Mutating a nanobody against a WGR domain-containing protein

The target was a WGR domain-containing protein from Methylothermaceae, possibly just one domain of the full protein.

Target sequence: MDTDAWVKLRWEKESRYYEAHLHQDLWGEWIVTRVWGRRGGRLGRVLHVPCPSRADGMKLLRQIDRTRQRHGYRCVRIDGPYSVNSG

The binder was a nanobody with this starting sequence: EVQLQESGGGLVQAGGSLRLSCAASGRTSSILSVGWFRQAPGKEREFVAEIDFEEDDTYYADSVKGRFTISRDNAKNTVYLQMNSLKPEDTAVYYCAAELASVDQPEYWGQGTQVTVSS

Backbone model:
Amino acid sequence: MDTDAWVKLRWEKESRYYEAHLHQDLWGEWIVTRVWGRRGGRLGRVLHVPCPSRADGMKLLRQIDRTRQRHGYRCVRIDGPYSVNSG
Amino acid sequence: EVQLQESGGGLVQAGGSLRLSCAASGRTSSILSVGWFRQAPGKEREFVAEIDFEEDDTYYADSVKGRFTISRDNAKNTVYLQMNSLKPEDTAVYYCAAELASVDQPEYWGQGTQVTVSS
């Protein structure tokens, strides 16, 4: 079994937050989980995107990052191996 | 799968207006955002405007703020770019693009529509 690092990113803008988690479910399937909402609120939105591979999940993370930066979010936390500035 | 079809491009005099349309078909419930991008000959593609369905918000490049408005029609699966006070430097091929809730097709780009602004 290959050991692959999970990645968690968090962006914030004013009272808003956005998170993306590249991780595996109980069966080892790769997932990108997107979570967003307002800080201090009890409700947030969650979207799970199944990925065929970790590499596909990483490509999706980079796309999410580009979109959040374009929308004025600032990355406030990176957990795991993540390479910025890929294009 | 999702497909996007742009329309509404053409030739217009400086100071004039055009409205571009981006009609979505297929699995449109997977669309998270729709944006407009443009590319002039010999230049890199640049962001113009975007409507984000997750955030319920709109975003504009500085060069178009106050002149362009992005909107959507709630019933027609169509996003519009209203372009007012057009300038020759707005001349480009305009593309609509969608971010999708899908790894197999994380985004889709339309084929582009030409906008030409003459002096």

The site on the target spanned strands carrying Lys13, Arg16, Tyr18, Arg34 and Trp36, a helical stretch from Asp56 to His71, and the loop residue Tyr73. The nanobody met it mainly through the second and third of its three binding loops, CDR1, CDR2 and CDR3. Residues are numbered sequentially along each chain, without an antibody numbering scheme.

All structures and binding outcomes described here were computed, and none was measured. Each mutant was made from, and compared with, the best nanobody so far, called the working design.

1. Phe53Gly removed an aromatic side chain in CDR2 that had no consistent contact with the target. The mutant ranked lower than the starting design and was set aside. Its position on the target was uncertain, and contacts did not explain the loss, though glycine may have made the loop too flexible.

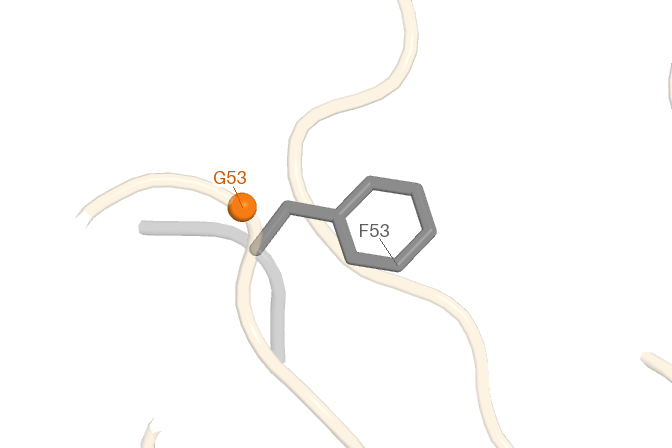
Phe53Gly is shown with the old side chain gray and the new one orange; target residues, blue in other close-ups, were too distant to draw. Only one of the repeated predictions is pictured each time, with dashes for its possible hydrogen bonds; a bond that most other predictions lack is treated as absent in the text.

2. Pro106Glu put an acid in CDR3, where the proline's backbone had hydrogen-bonded to target Gln63. The result was a predicted loss, so proline stayed. No reliable bound structure emerged, but a long, charged side chain may have suited this spot beside the helix poorly.

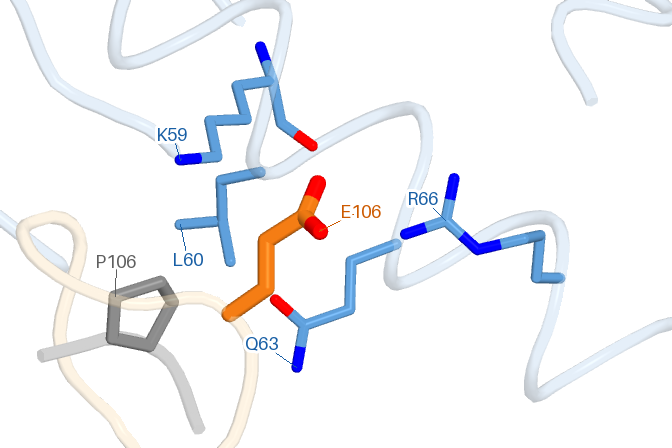
Pro106Glu is overlaid on the earlier pose, near target Lys59, Leu60, Gln63 and Arg66.

3. Asp57Pro replaced a CDR2 acid that formed a salt bridge, a pairing of opposite charges, with target Arg16. This mutant was expected to be a weaker binder and was dropped. It could not be placed with confidence. Besides removing the charge, proline restricts the backbone, which may have distorted the loop.

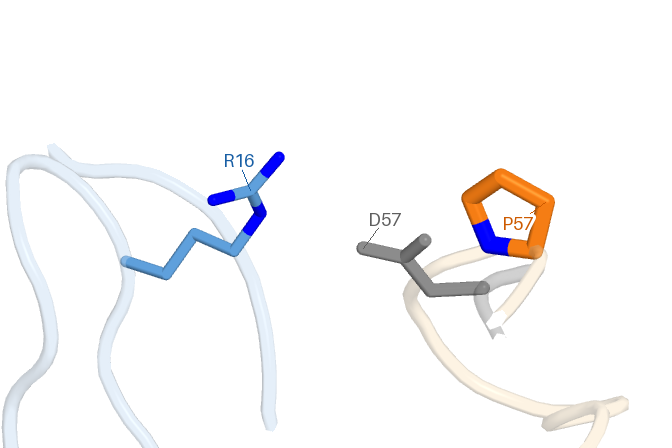
Asp57Pro is shown beside target Arg16.

4. Glu54Pro changed a CDR2 residue that formed salt bridges with target Arg34 and Arg68, and both packed against and hydrogen-bonded to target Tyr18 and Trp36. It ranked lower, and glutamate was retained. The new contacts were uncertain, but proline lacks both the charge and a backbone amide hydrogen, so several interactions probably suffered together.

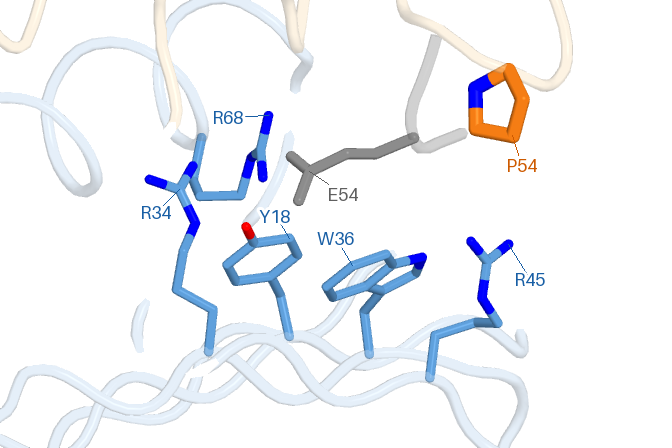
Pro from Glu54Pro is overlaid on the earlier pose, among target Tyr18, Arg34, Trp36 and Arg68.

5. Pro106Thr returned to the CDR3 position whose backbone bonded to target Gln63. The ranking was about the same, and the working design stood. Threonine kept that bond and added another to Gln63, suggesting that proline was not essential and that an extra hydrogen bond need not bring a benefit.

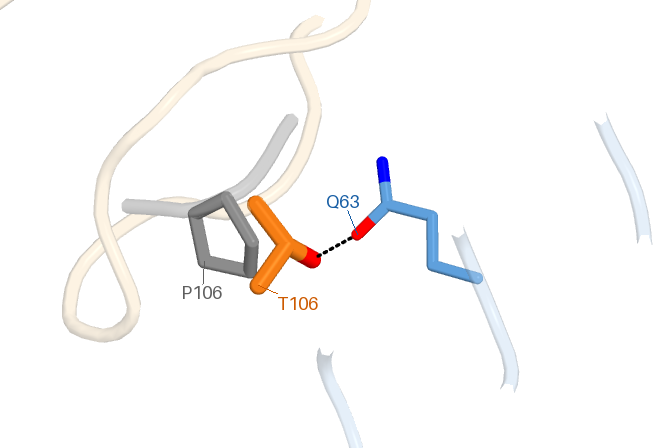
Pro106Thr is shown beside target Gln63.

6. Asp57Tyr exchanged the CDR2 acid paired with target Arg16 for an aromatic ring. Neither a gain nor a loss was predicted, so aspartate remained. Tyrosine lay against Arg16, and binder Glu50 gained packing on target His71. These contacts may have offset the missing charge pair and two other losses: binder Glu55's bridge to target Arg68 and binder Tyr59's bond to target Lys13.

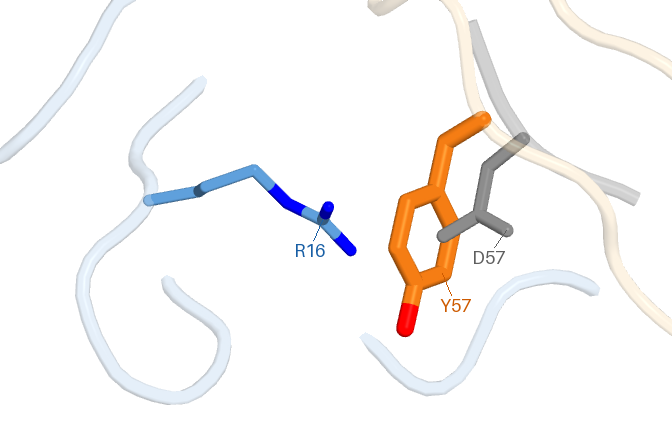
Asp57Tyr is shown with target Arg16.

7. Leu32Ile and Val103Glu came together. Leu32 in CDR1 had grazed target Arg34 and Leu47, while Val103 in CDR3 packed against target Cys51, Pro52, Asp56 and Leu60. The pair ranked lower and was discarded, with no dependable pose. Placing an acid on a largely nonpolar patch beside Asp56 was a plausible cause, but neither mutation was tested alone.

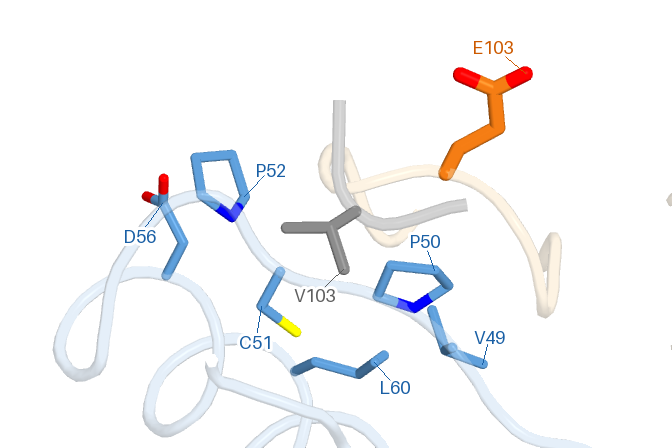
Val103Glu is shown near target Cys51, Pro52, Asp56 and Leu60.

8. Asp57Glu lengthened the CDR2 acid facing target Arg16 by one carbon. The mutant ranked about level with the working design and was not adopted. Glutamate preserved the salt bridge and also packed against Arg16, whose flexible side chain could probably accommodate either length.

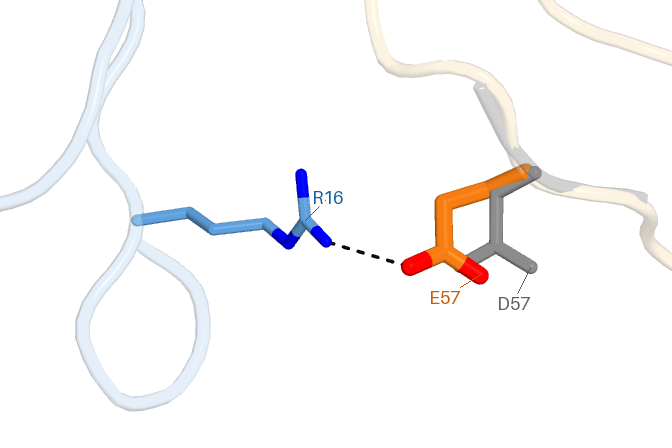
Asp57Glu is shown next to target Arg16.

9. Glu55Lys reversed the charge of a CDR2 residue that bridged to target Arg68, hydrogen-bonded to target His71 and Tyr73, and rested against Tyr73. Weaker binding was predicted, and the mutation was left behind. Although its contacts could not be established, lysine was probably repelled by the target's nearby arginines.

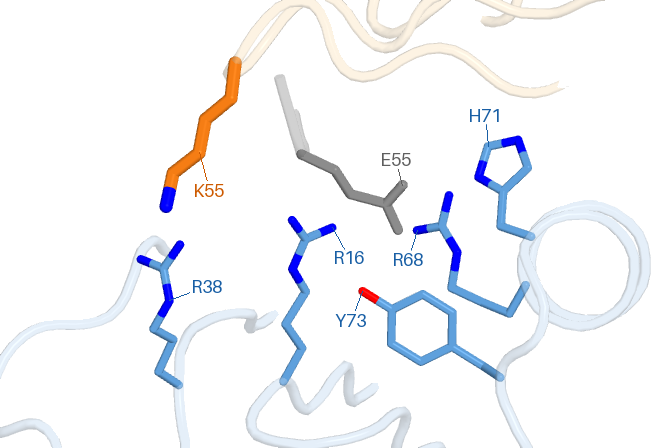
Glu55Lys is overlaid on the earlier pose, near target Arg16, Arg68, His71 and Tyr73.

10. Glu55Thr put a short, neutral side chain in place of the same acid, the partner of target Arg68, His71 and Tyr73. It ranked lower and was not kept. No trustworthy pose was found, but the loss without any added positive charge suggested that the acid itself mattered.

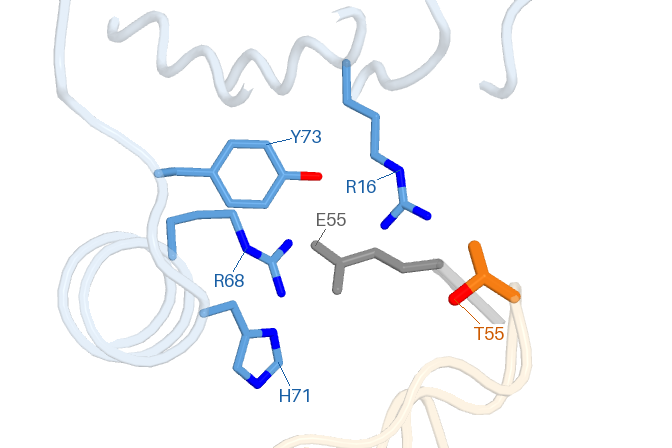
Glu55Thr is overlaid on the earlier pose, beside target Arg16, Arg68, His71 and Tyr73.

11. Glu55Asp kept the charge but shortened the side chain that reached target Arg68, His71 and Tyr73. This mutant ranked higher and became the working design. Asp55 held on to Tyr73 but traded Arg68 and His71 for salt bridges with target Lys13 and Arg16, also packing against the latter. Binder Asp57 gained a bridge to Lys13, and binder Glu50 and Tyr59 added contacts with His71, while framework Phe47 lost its packing on target Arg70. The shorter acid seemed to fit this network of charges better.

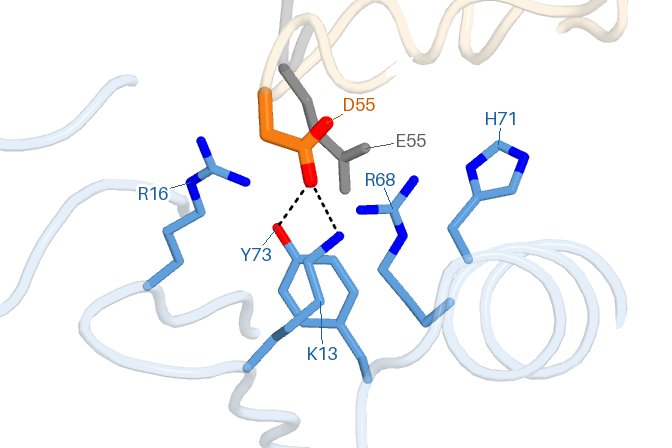
Glu55Asp is shown among target Lys13, Arg16, Arg68, His71 and Tyr73.

12. Leu32Gly and Asp57Ile altered CDR1 and CDR2 at once. Leu32 had lightly brushed target Tyr18, Arg34 and the helix, and Asp57 now bridged target Lys13 and Arg16. The predicted loss was large, and both mutations were dropped. With no reliable structure or single mutants, a loosened CDR1 could not be distinguished from lost salt bridges as the cause.

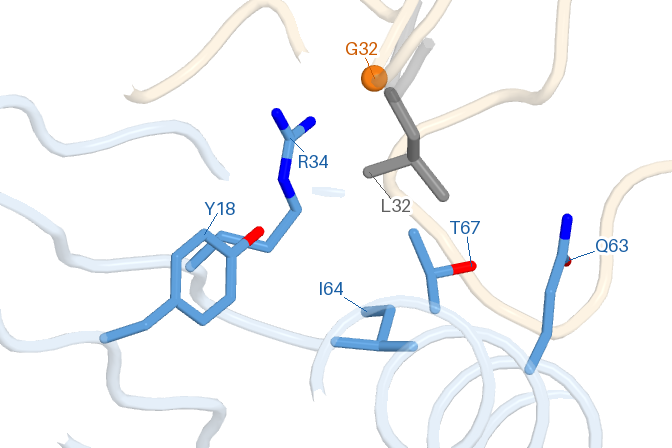
Leu32Gly is overlaid on the earlier pose, near target Tyr18, Arg34, Gln63, Ile64 and Thr67.

13. Asp52Asn neutralized a CDR2 acid that bridged to target Arg68 and both hydrogen-bonded to and packed against target His71. The mutant ranked far lower, so aspartate stayed. Its placement was unresolved, but because asparagine is nearly the same size and shape, the missing charge was the likeliest explanation.

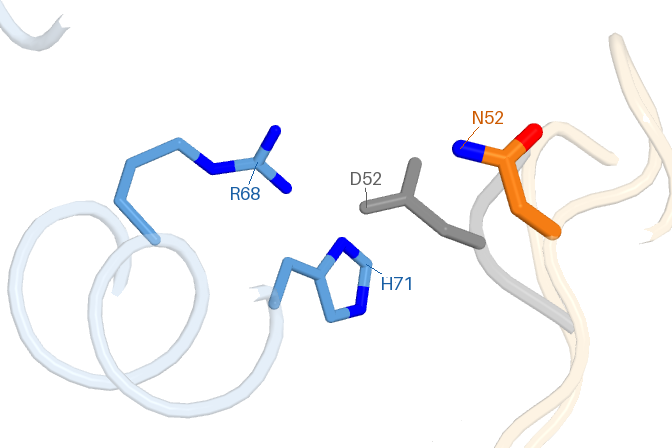
Asp52Asn is shown with target Arg68 and His71.

14. Ile31Thr in CDR1 was combined with Ala101Leu in CDR3. Ile31 had only skimmed target Arg34, whereas Ala101 packed against it. The mutant was expected to be a stronger binder, and both mutations entered the working design. Thr31 made no lasting contact, but Leu101 reached target Leu60, Gln63 and Ile64 as well as Arg34. Binder Leu32 and Ser102 gained contacts with Gln63, and binder Val103 lay against Leu60 while leaving target Cys51 and Pro52. Leucine plausibly filled a nonpolar space between strand and helix, though the two mutations' contributions were not separated.

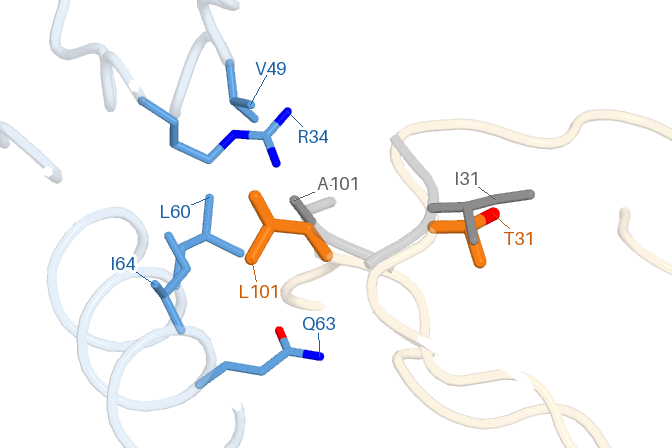
Ala101Leu and Ile31Thr are shown with target Arg34, Val49, Leu60, Gln63 and Ile64.

15. Ser33Val replaced a small polar CDR1 residue that made only glancing contact with target Arg70 and His71. A predicted gain followed, and this mutant became the working design. Valine packed against His71, while binder Glu50 gave up its own packing there but kept its hydrogen bond. The branched, nonpolar side chain probably covered the histidine ring better than serine had.

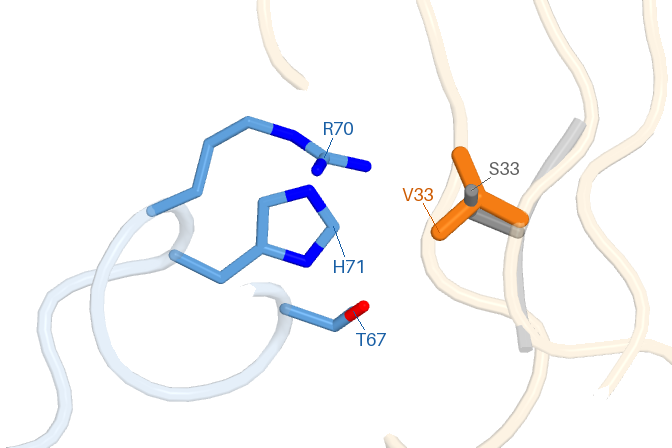
Ser33Val is shown beside target Thr67, Arg70 and His71.

16. Val103Ile added a carbon to the CDR3 side chain resting on target Asp56 and Leu60. The ranking hardly moved, and valine was retained. Isoleucine kept both contacts and also reached target Pro52, perhaps too peripheral an addition to matter.

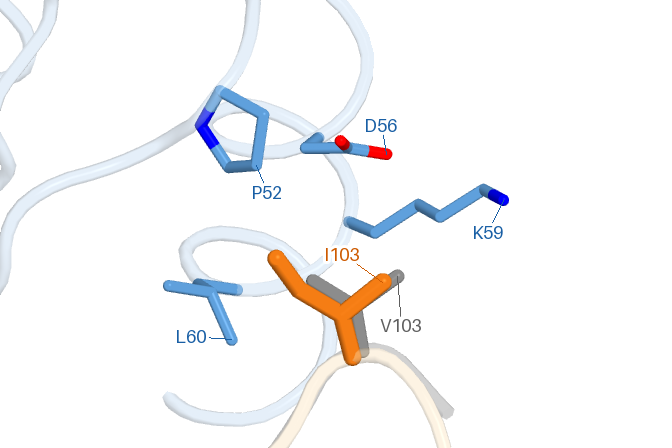
Val103Ile is shown near target Pro52, Asp56, Lys59 and Leu60.

17. Glu54Asp was paired with Val103Ile. Glu54 in CDR2 had engaged target Tyr18, Arg34, Trp36 and Arg68, and Val103 lay against target Asp56 and Leu60. Predicted binding was essentially unchanged, and neither mutation was carried forward. Asp54 lost the Arg68 bridge but kept the other contacts, while Ile103 again reached target Pro52. Since Val103Ile alone had been neutral, this particular bridge appeared dispensable.

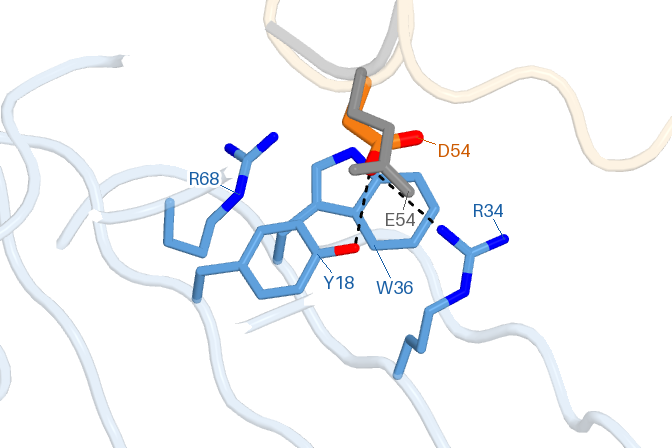
Glu54Asp is shown among target Tyr18, Arg34, Trp36 and Arg68.

18. Glu50Trp substituted a bulky ring for the CDR2 acid that bridged to target Arg70 and hydrogen-bonded to target His71. The mutant was expected to be a much weaker binder and was rejected. Tryptophan scarcely touched either residue, so it apparently gave up both polar interactions without supplying useful packing.

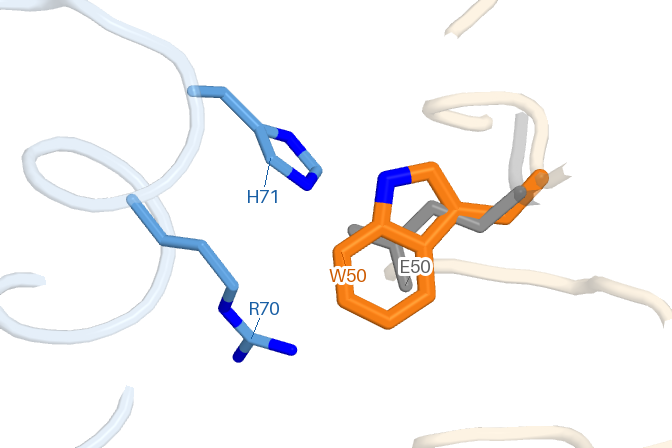
Glu50Trp is shown beside target Arg70 and His71.

19. Asp52Pro removed the CDR2 acid that engaged target Arg68 and His71. It ranked far lower, leaving the working design unchanged. No convincing pose was obtained. Proline may have strained the loop, but the earlier asparagine mutant suggested that losing the charge was damaging enough.

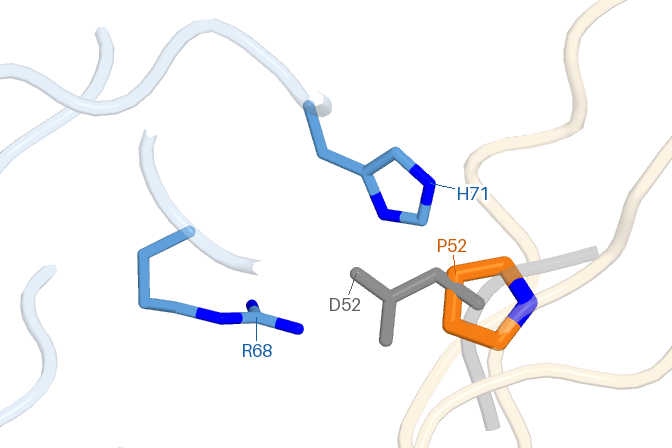
Asp52Pro is overlaid on the earlier pose, next to target Arg68 and His71.

The best design overall was mutant 15, carrying Ile31Thr, Ser33Val, Glu55Asp and Ala101Leu. It ranked far higher than the starting nanobody, and its interface was predicted with confidence.

Final sequence: EVQLQESGGGLVQAGGSLRLSCAASGRTSSTLVVGWFRQAPGKEREFVAEIDFEDDDTYYADSVKGRFTISRDNAKNTVYLQMNSLKPEDTAVYYCAAELLSVDQPEYWGQGTQVTVSS

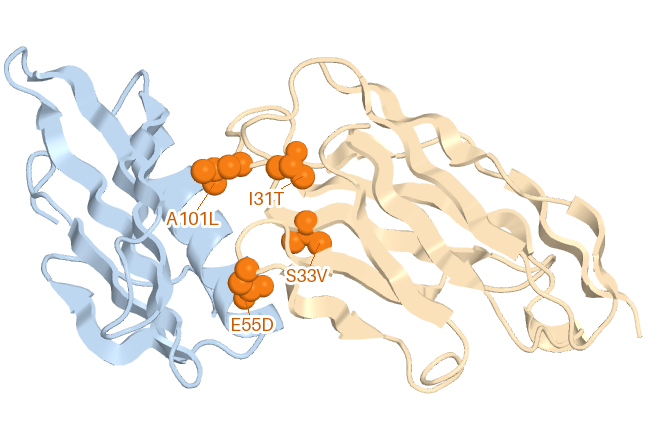
The final complex is shown with the target pale blue, the binder pale orange and the mutated side chains as orange spheres.

Against this target, the predictions favored an acidic CDR2 facing the site's lysine and arginines. The clearest requirements were binder Asp52, paired with target Arg68, and binder Glu50, paired with target Arg70, both also bonding to target His71. Binder position 55 did best with aspartate, while position 54 accepted either acid. Position 57 tolerated glutamate or tyrosine, at least in the starting design. Binder Tyr59 and Glu99 added polar contacts but were never mutated.

Around those charges, the predictions favored nonpolar packing: binder Val33 on target His71, valine or isoleucine at binder position 103 on target Leu60, and probably binder Leu101 between target Arg34 and the helix. They argued against removing the acids at binder positions 50, 52 and 55, putting proline at 52, 54 or 57, placing glycine at 53, or adding glutamate at 106 and possibly 103.